User: The target is the protein component of ribonuclease P from Alphaproteobacteria, and the binder is a nanobody.

Target sequence: MKIIISLKKQHEFLRVKQQGKKLVTKSFIIQACPPLTEDVAVPRFGFIVTKKNGNAVCRNRIKRRFRALIQGYIKKDPHLPPLDYVIISRAGCIEEPFQDLAKMLEWAFKEYKTLFEKKLLKDDKDR

Starting nanobody: EVQLVESGGGVVQPGGSLRLSCVASRIFIPFIDMAWYRQTPGNQRDWLATIEGSGSTKYADSVKGRFTVSRDNAKNTVYLQMNSLRPEDTALYYCRDEVGDYWGQGTLVTVSS

Predicted starting complex, target first:
């Protein structure tokens, strides 16, 4: 079972929100950018679930649903780009069917794969 | 560059037809309710048609039977087929993401005798 690595510090969330490439779905917005460190890079995840999504129980349930979705995706496709991702829940997210959230997340991760691959093309430093 | 871009507007004679397109960038529209609106100078934007994520459609009475909204999810695109056009259909036409409140910049339709 794979462990989801979390963003923990406020400045990490803020950096991704400011610099990350934004993708929009019905039930969430996701932003991602490369991590600052060049250590062994793995995908890391932060979740923003505001009080407009309900009480603490509801907000924690939303986070658990996203973690389950991410874990299921990584199990099927272990080549998710090693970016810092922030997922921001939108109104109605808690009521969205799990399978539909999965389709939205699959689309988003495929978009980030394309963006990531473009940034790994030839670099002038290697001339 | 989250955006909606309308196209397909132009000049047409009464009774003619046009097909408008709305292409979404960085918005995954297959589950999103998408809508068409139009605006004449000095007036508010008027709702015309909605296509829900489910595929269900709704129309304003003024266009029912003449306009058809549809979507092509593979192309991330929504369409408005406008038939039997009348001079009063002359307007700037917008598409809208009803969930995220994103608007396009509009495409002009002119129906002149």
């Amino acid at each position: 079972m794979k462990i989801i690595i979390s963003l923990k510090k406020q400045h990490e969330f803020l950096r991704v929100k400011q610099q990350g490439k934004k993708l929009v779905t019905k039930s969430f917005i996701i932003q991602a950018c490369p991590p600052l460190t060049e250590d062994v890079a793995v995908p890391r995840f932060g979740f923003i679930v505001t009080k407009k999504n309900g009480n603490a129980v509801c907000r924690n349930r939303i986070k658990r649903r996203f973690r389950a979705l991410i874990q299921g995706y990584i199990k099927k496709d272990p080549h998710l780009p090693p970016l810092d991702y922030v997922i921001i829940s939108r109104a109605g997210c808690i009521e969205e069917p799990f399978q539909d959230l999965a389709k939205m997340l699959e689309w988003a991760f495929k978009e980030y794969k394309t963006l990531f691959e473009k940034k790994l093309l030839k670099d002038d430093k290697d001339r | 560059e989250v955006q909606l871009v309308e196209s397909g507007g132009g000049v047409v004679q009464p009774g003619g037809s046009l097909r408008l397109s709305c292409v979404a960038s960085r918005i995954f529209i297959p589950f999103i309710d998408m809508a068409w609106y139009r605006q004449t100078p000095g007036n508010q934007r008027d709702w015309l048609a909605t296509i829900e994520g489910s595929g269900s459609t709704k129309y304003a009475d003024s266009v029912k039977g003449r306009f058809t909204v549809s979507r092509d999810n593979a192309k991330n695109t929504v369409y408005l087929q406008m038939n039997s056009l009348r001079p009063e259909d002359t307007a700037l036409y917008y598409c809208r993401d009803e969930v995220g409140d994103y608007w396009g910049q509009g495409t002009l339709v002119t129906v002149s005798s």

Where is the site?

Advisor: It spans the target's strand from Lys21 to Val24, loop residues Thr25, Lys26 and Arg90, and helical residues Asp100, Lys103, Met104 and Trp107. All structures and outcomes here are computed predictions, not measurements. Numbering is sequential along each chain, not an antibody scheme.

User: What does Arg26Asn + Phe28Leu do in the binder's CDR1?

Advisor: Both original residues form backbone hydrogen bonds with target Val24. Arg26 also rests on target Leu23, and Phe28 on target Met104 and Trp107. The design ranks far lower, with no reliable placement on the target. Leucine may cover the helix less well than a ring, but the two effects cannot be separated.

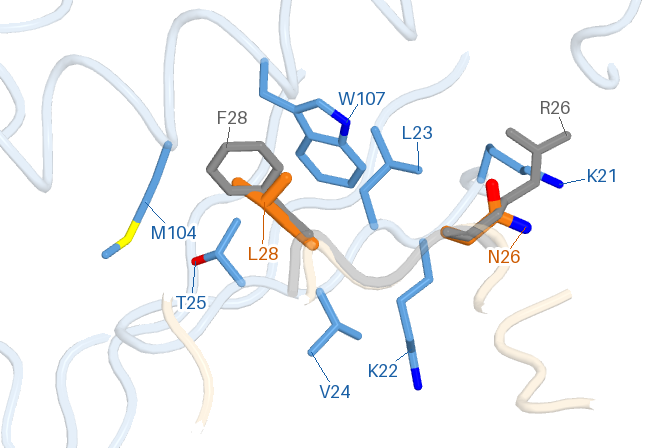
Arg26Asn + Phe28Leu near target Leu23, Val24, Met104 and Trp107, with old side chains gray, new ones orange and target residues blue. Dashes in these pictures mark polar contacts in a single prediction; a bond that most other predictions lack is treated as absent in the text.

User: And Ser54Asp + Gly100Leu?

Advisor: Ser54 in CDR2 has no lasting contact, while Gly100 in CDR3 grazes target Arg90. The pair is expected to reduce affinity sharply. Asp54 stays free, but Leu100 settles on target Val24, which loses its contacts with binder Ile27 and Tyr102. That displacement may be the cost.

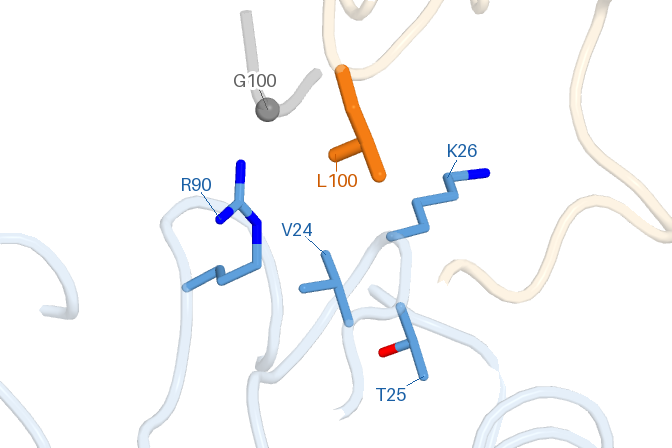
Gly100Leu beside target Val24 and Arg90.

User: What about Phe31Leu + Gly100Glu?

Advisor: Phe31 lies against target Lys26, Asp100, Lys103 and Met104, and Gly100 just reaches target Arg90. This ranks far lower. The predicted complex is too uncertain to give new contacts, though losing such a well-surrounded ring is a plausible cause.

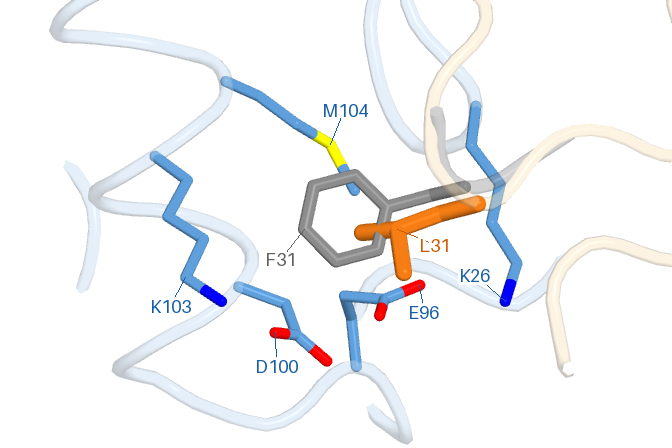
Phe31Leu among target Lys26, Asp100, Lys103 and Met104.

User: How does Ser54Asp + Asp101Glu fare?

Advisor: Neither original residue steadily touches the target. The ranking is essentially unchanged, so the start remains the working design. The replacements make no steady contact either. Since Ser54Asp appears harmless here, Gly100Leu probably caused the earlier drop when they were paired.

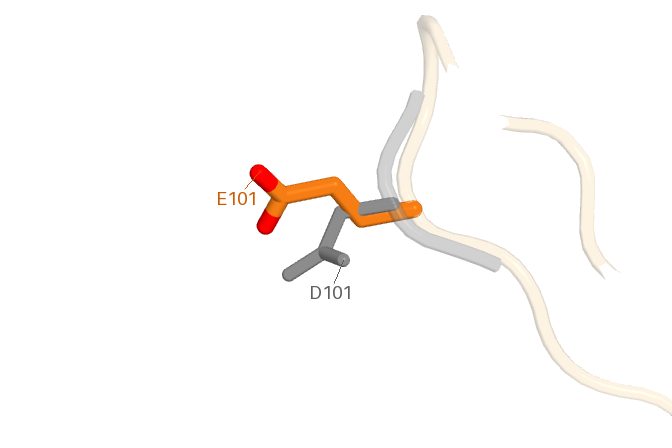
Asp101Glu, with no target residue near enough to draw.

User: Consider Ile27Tyr + Ile32Tyr + Tyr102Val.

Advisor: Ile27 and Tyr102 both touch target Val24, and Ile32 meets target Lys26. Predicted affinity falls steeply, and no dependable pose emerges. The new tyrosines may be too bulky, or valine too short to reach the strand.

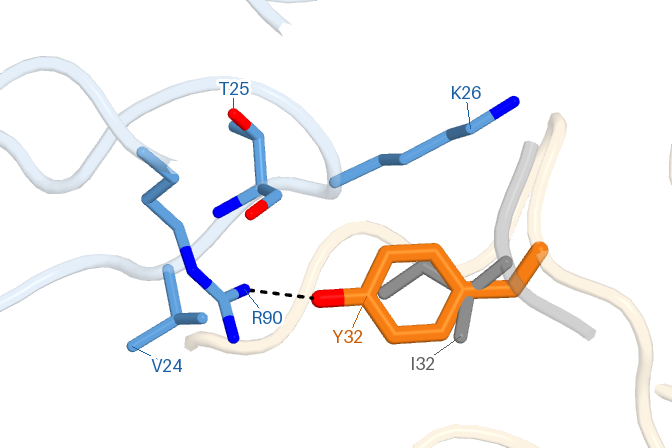
Ile32Tyr near target Val24 and Lys26.

User: What happens with Ile27Glu + Phe28Met?

Advisor: Ile27 covers target Val24, and Phe28's ring meets target Met104 and Trp107. The design ranks far lower and has no trustworthy placement. A charge beside valine and a flexible chain replacing the ring could each weaken nonpolar packing.

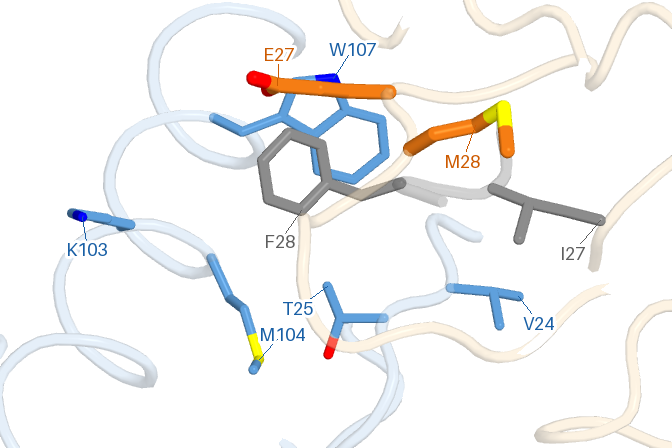
Ile27Glu + Phe28Met laid onto the working design's pose, by target Val24, Met104 and Trp107.

User: And Ile27Gln + Phe31Leu?

Advisor: Ile27 sits on target Val24, while Phe31 spans target Lys26 and the helix. These mutations are expected to reduce affinity greatly, and the new contacts are unclear. Both designs containing Phe31Leu drop, which hints that the ring matters, although polar glutamine could also contribute.

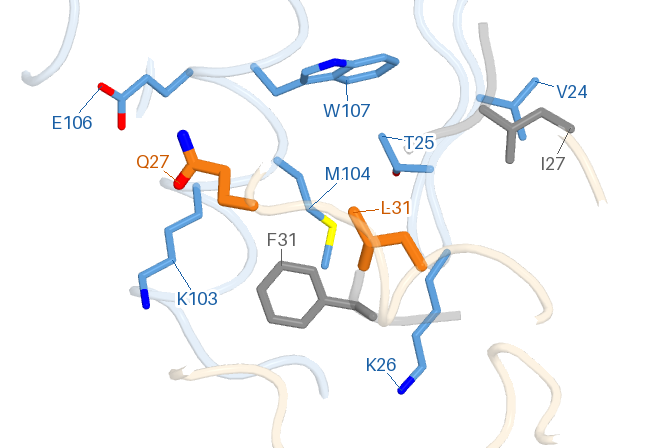
Ile27Gln + Phe31Leu with target Val24, Lys26, Lys103 and Met104.

User: What of Arg26Lys + Ile27Phe + Val99Glu?

Advisor: Arg26 lies on target Leu23, near the similarly charged Lys21. Ile27 touches target Val24, and Val99's backbone hydrogen-bonds to target Arg90. This ranks far lower, without a reliable pose, so the start is still the working design. Phenylalanine may fit poorly against the strand, but no mutation is isolated.

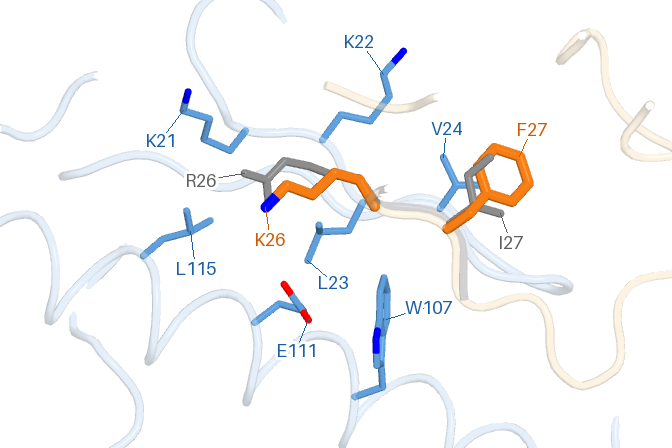
Arg26Lys + Ile27Phe near target Lys21, Leu23, Val24 and Trp107.

User: How about Ile32Leu + Gly100Leu + Asp101Gly?

Advisor: Ile32 touches target Lys26, Gly100 brushes target Arg90, and Asp101 has no stable partner. The design ranks higher and becomes the working design.

Leu32 keeps the Lys26 contact, and Leu100 now lies against Arg90, whose aliphatic stretch can accommodate a nonpolar neighbor. Binder Val2, Phe31 and Tyr102 lose their packing against target Lys22, Lys26 and Val24, respectively. Gly100Leu appeared earlier in a much poorer design, so context seems to matter: flexible Gly101 may let the leucine reach Arg90 without crowding Val24.

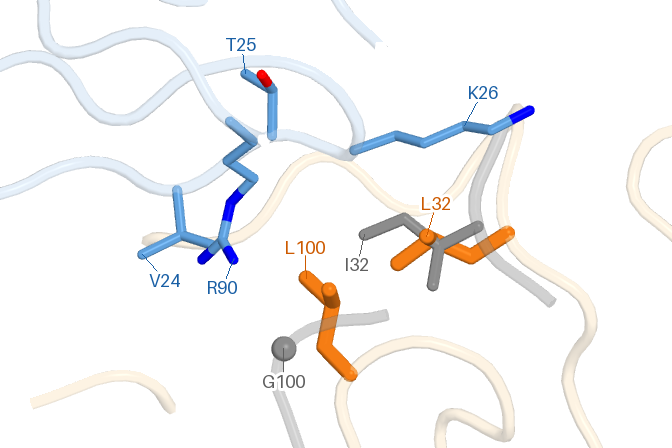
Ile32Leu + Gly100Leu beside target Lys26 and Arg90.

User: From there, what does Ile27Leu + Phe28Tyr do?

Advisor: Ile27 contacts target Val24. Phe28 bonds to that residue's backbone and here touches target Thr25, Lys103, Met104 and Trp107. The pair is expected to enhance affinity and is carried forward. Leu27 stays on Val24, and Tyr28 retains all of Phe28's contacts except Lys103. Similar side chains may refine the fit, but the contacts show no clear cause.

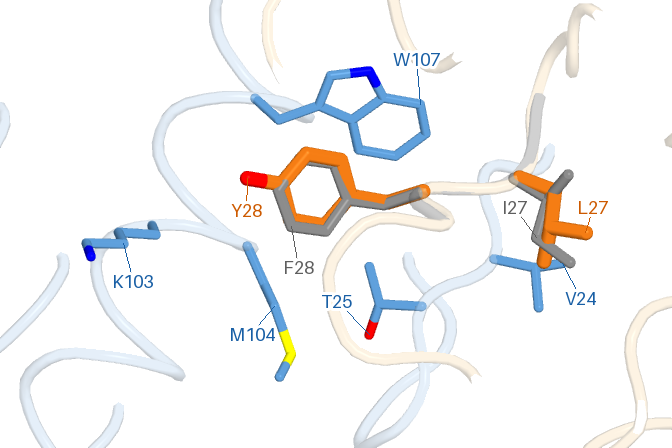
Ile27Leu + Phe28Tyr with target Val24, Thr25, Met104 and Trp107.

User: And Gly53Ser + Val99Thr?

Advisor: In the working design, neither residue has a persistent target contact. This ranks higher, and both mutations are kept. Ser53 and Thr99 also lack steady partners, so contacts do not explain the gain. An effect on loop shape is possible.

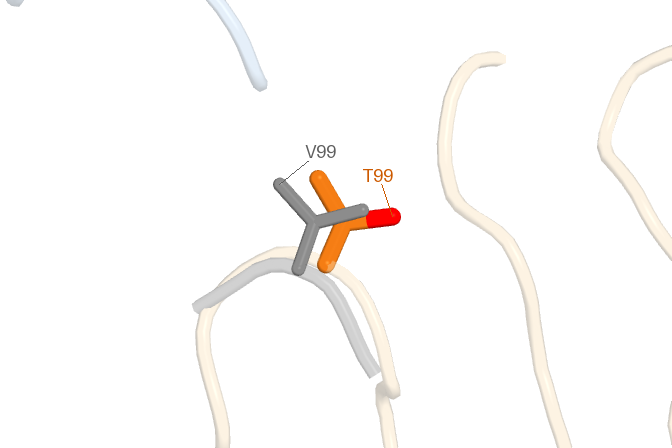
Val99Thr, with no target residue close enough to show.

User: What about Tyr28Arg + Tyr102Asp?

Advisor: Tyr28 pairs with target Val24's backbone and rests on target Met104 and Trp107, while Tyr102 only skims Val24. The design ranks far lower, and its placement is uncertain. Arginine probably suits that nonpolar patch poorly, though Asp102 may share the blame.

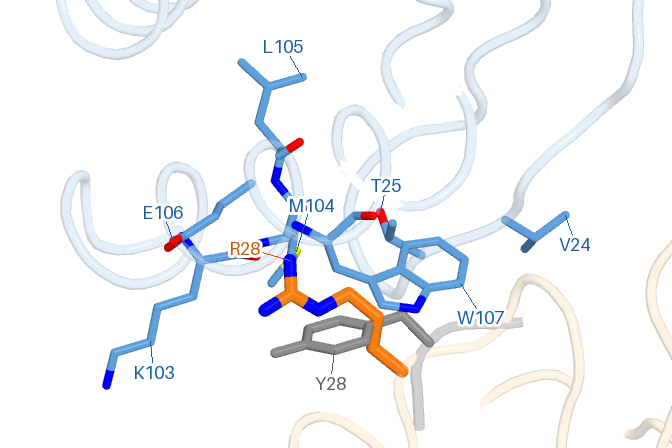
Tyr28Arg laid onto the working design's pose, near target Val24, Met104 and Trp107.

User: How does Leu27Ile + Tyr28Phe + Leu32Ile compare?

Advisor: Leu27 touches target Val24, Tyr28 target Met104 and Trp107, and Leu32 target Lys26. Restoring the starting CDR1 ranks lower. Ile27 and Phe28 keep the same partners, but Ile32 hardly reaches Lys26. Binder Val2 and Tyr102 regain packing with target Lys22 and Val24, evidently without compensating. The newer CDR1 residues seem to help as a group.

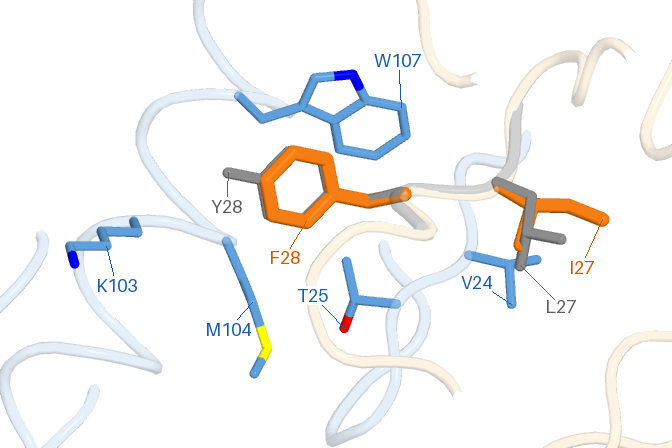
Leu27Ile + Tyr28Phe by target Val24, Met104 and Trp107.

User: What happens with Leu27Phe + Phe31Tyr + Leu100Asp?

Advisor: Leu27 meets target Val24, Leu100 meets target Arg90, and Phe31 nestles among target Lys26, Asp100, Lys103 and Met104. The combination is expected to reduce affinity substantially. Yet Phe27 and Tyr31 keep those contacts, Tyr31 adds a hydrogen bond to target Asp100, and the binder's new Asp100 forms a salt bridge with Arg90. These polar bonds may not repay the cost of shedding water, or Phe27 may be too large.

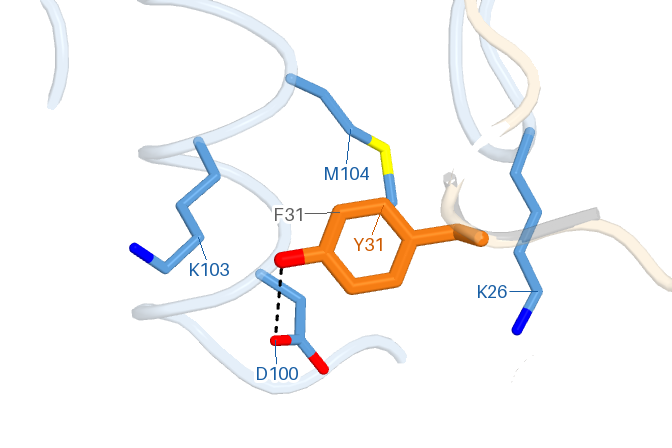
Phe31Tyr among target Lys26, Asp100, Lys103 and Met104.

User: And Leu27Asp + Leu32Tyr?

Advisor: The leucines rest on target Val24 and Lys26, respectively. This ranks far lower, with no credible pose. As in earlier designs, a charge at binder position 27 or a bulky ring at 32 may disrupt packing.

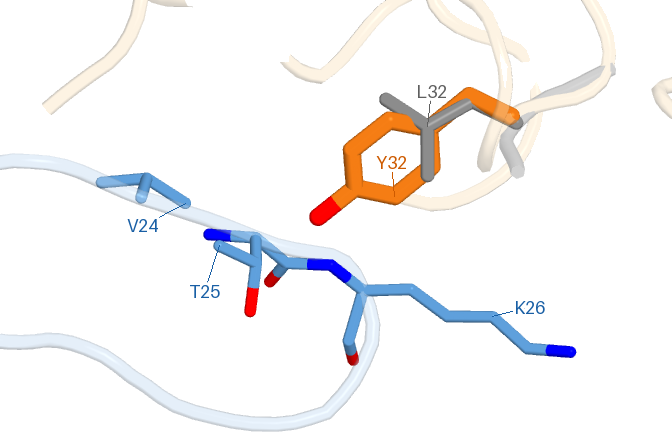
Leu32Tyr laid onto the working design's pose, beside target Val24, Thr25 and Lys26.

User: What does Arg26Pro + Leu27Glu + Tyr102Trp do?

Advisor: All three original residues meet target Val24: Arg26 through a backbone hydrogen bond, Leu27 through packing and Tyr102 only faintly. The design ranks far lower, and its contacts cannot be assigned reliably. Proline lacks an amide hydrogen and could disturb backbone pairing, while glutamate again brings charge to a nonpolar contact.

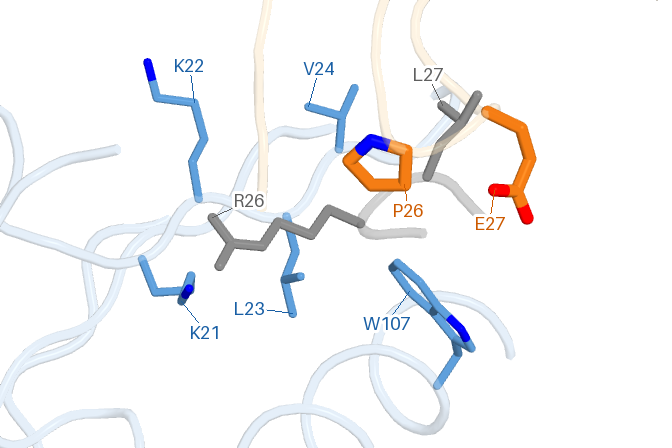
Arg26Pro + Leu27Glu near target Lys21, Leu23 and Val24.

User: Which design is best overall?

Advisor: The working design, carrying Ile27Leu + Phe28Tyr + Ile32Leu + Gly53Ser + Val99Thr + Gly100Leu + Asp101Gly. It ranks far higher than the start, and its interface is predicted with confidence.

Its sequence: EVQLVESGGGVVQPGGSLRLSCVASRLYIPFLDMAWYRQTPGNQRDWLATIESSGSTKYADSVKGRFTVSRDNAKNTVYLQMNSLRPEDTALYYCRDETLGYWGQGTLVTVSS

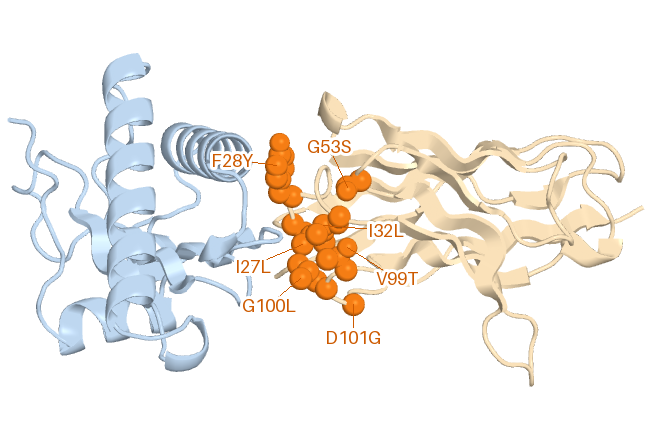
The final complex, with the target pale blue, the binder pale orange and side chains that differ from the start as orange spheres.

User: What does this target want from a binder?

Advisor: The predictions favor an interface carried by CDR1, with binder positions 26 and 28 hydrogen-bonding to target Val24's backbone. They favor aromatic rings against the helix: Tyr28 on target Met104 and Trp107, and Phe31 among target Lys26, Asp100, Lys103 and Met104. Arg26 stays on target Leu23. Leucines at binder positions 27, 32 and 100 suit target Val24, Lys26 and Arg90, although Leu100 is favored only alongside Leu32 and Gly101.

The predictions disfavor designs with polar or aromatic residues at binder position 27, tyrosine at 32, or no ring at 28 or 31. Because mutations come in groups, these preferences are inferences. Overall, snug nonpolar packing is favored, and an added hydrogen bond or salt bridge does not guarantee higher predicted affinity.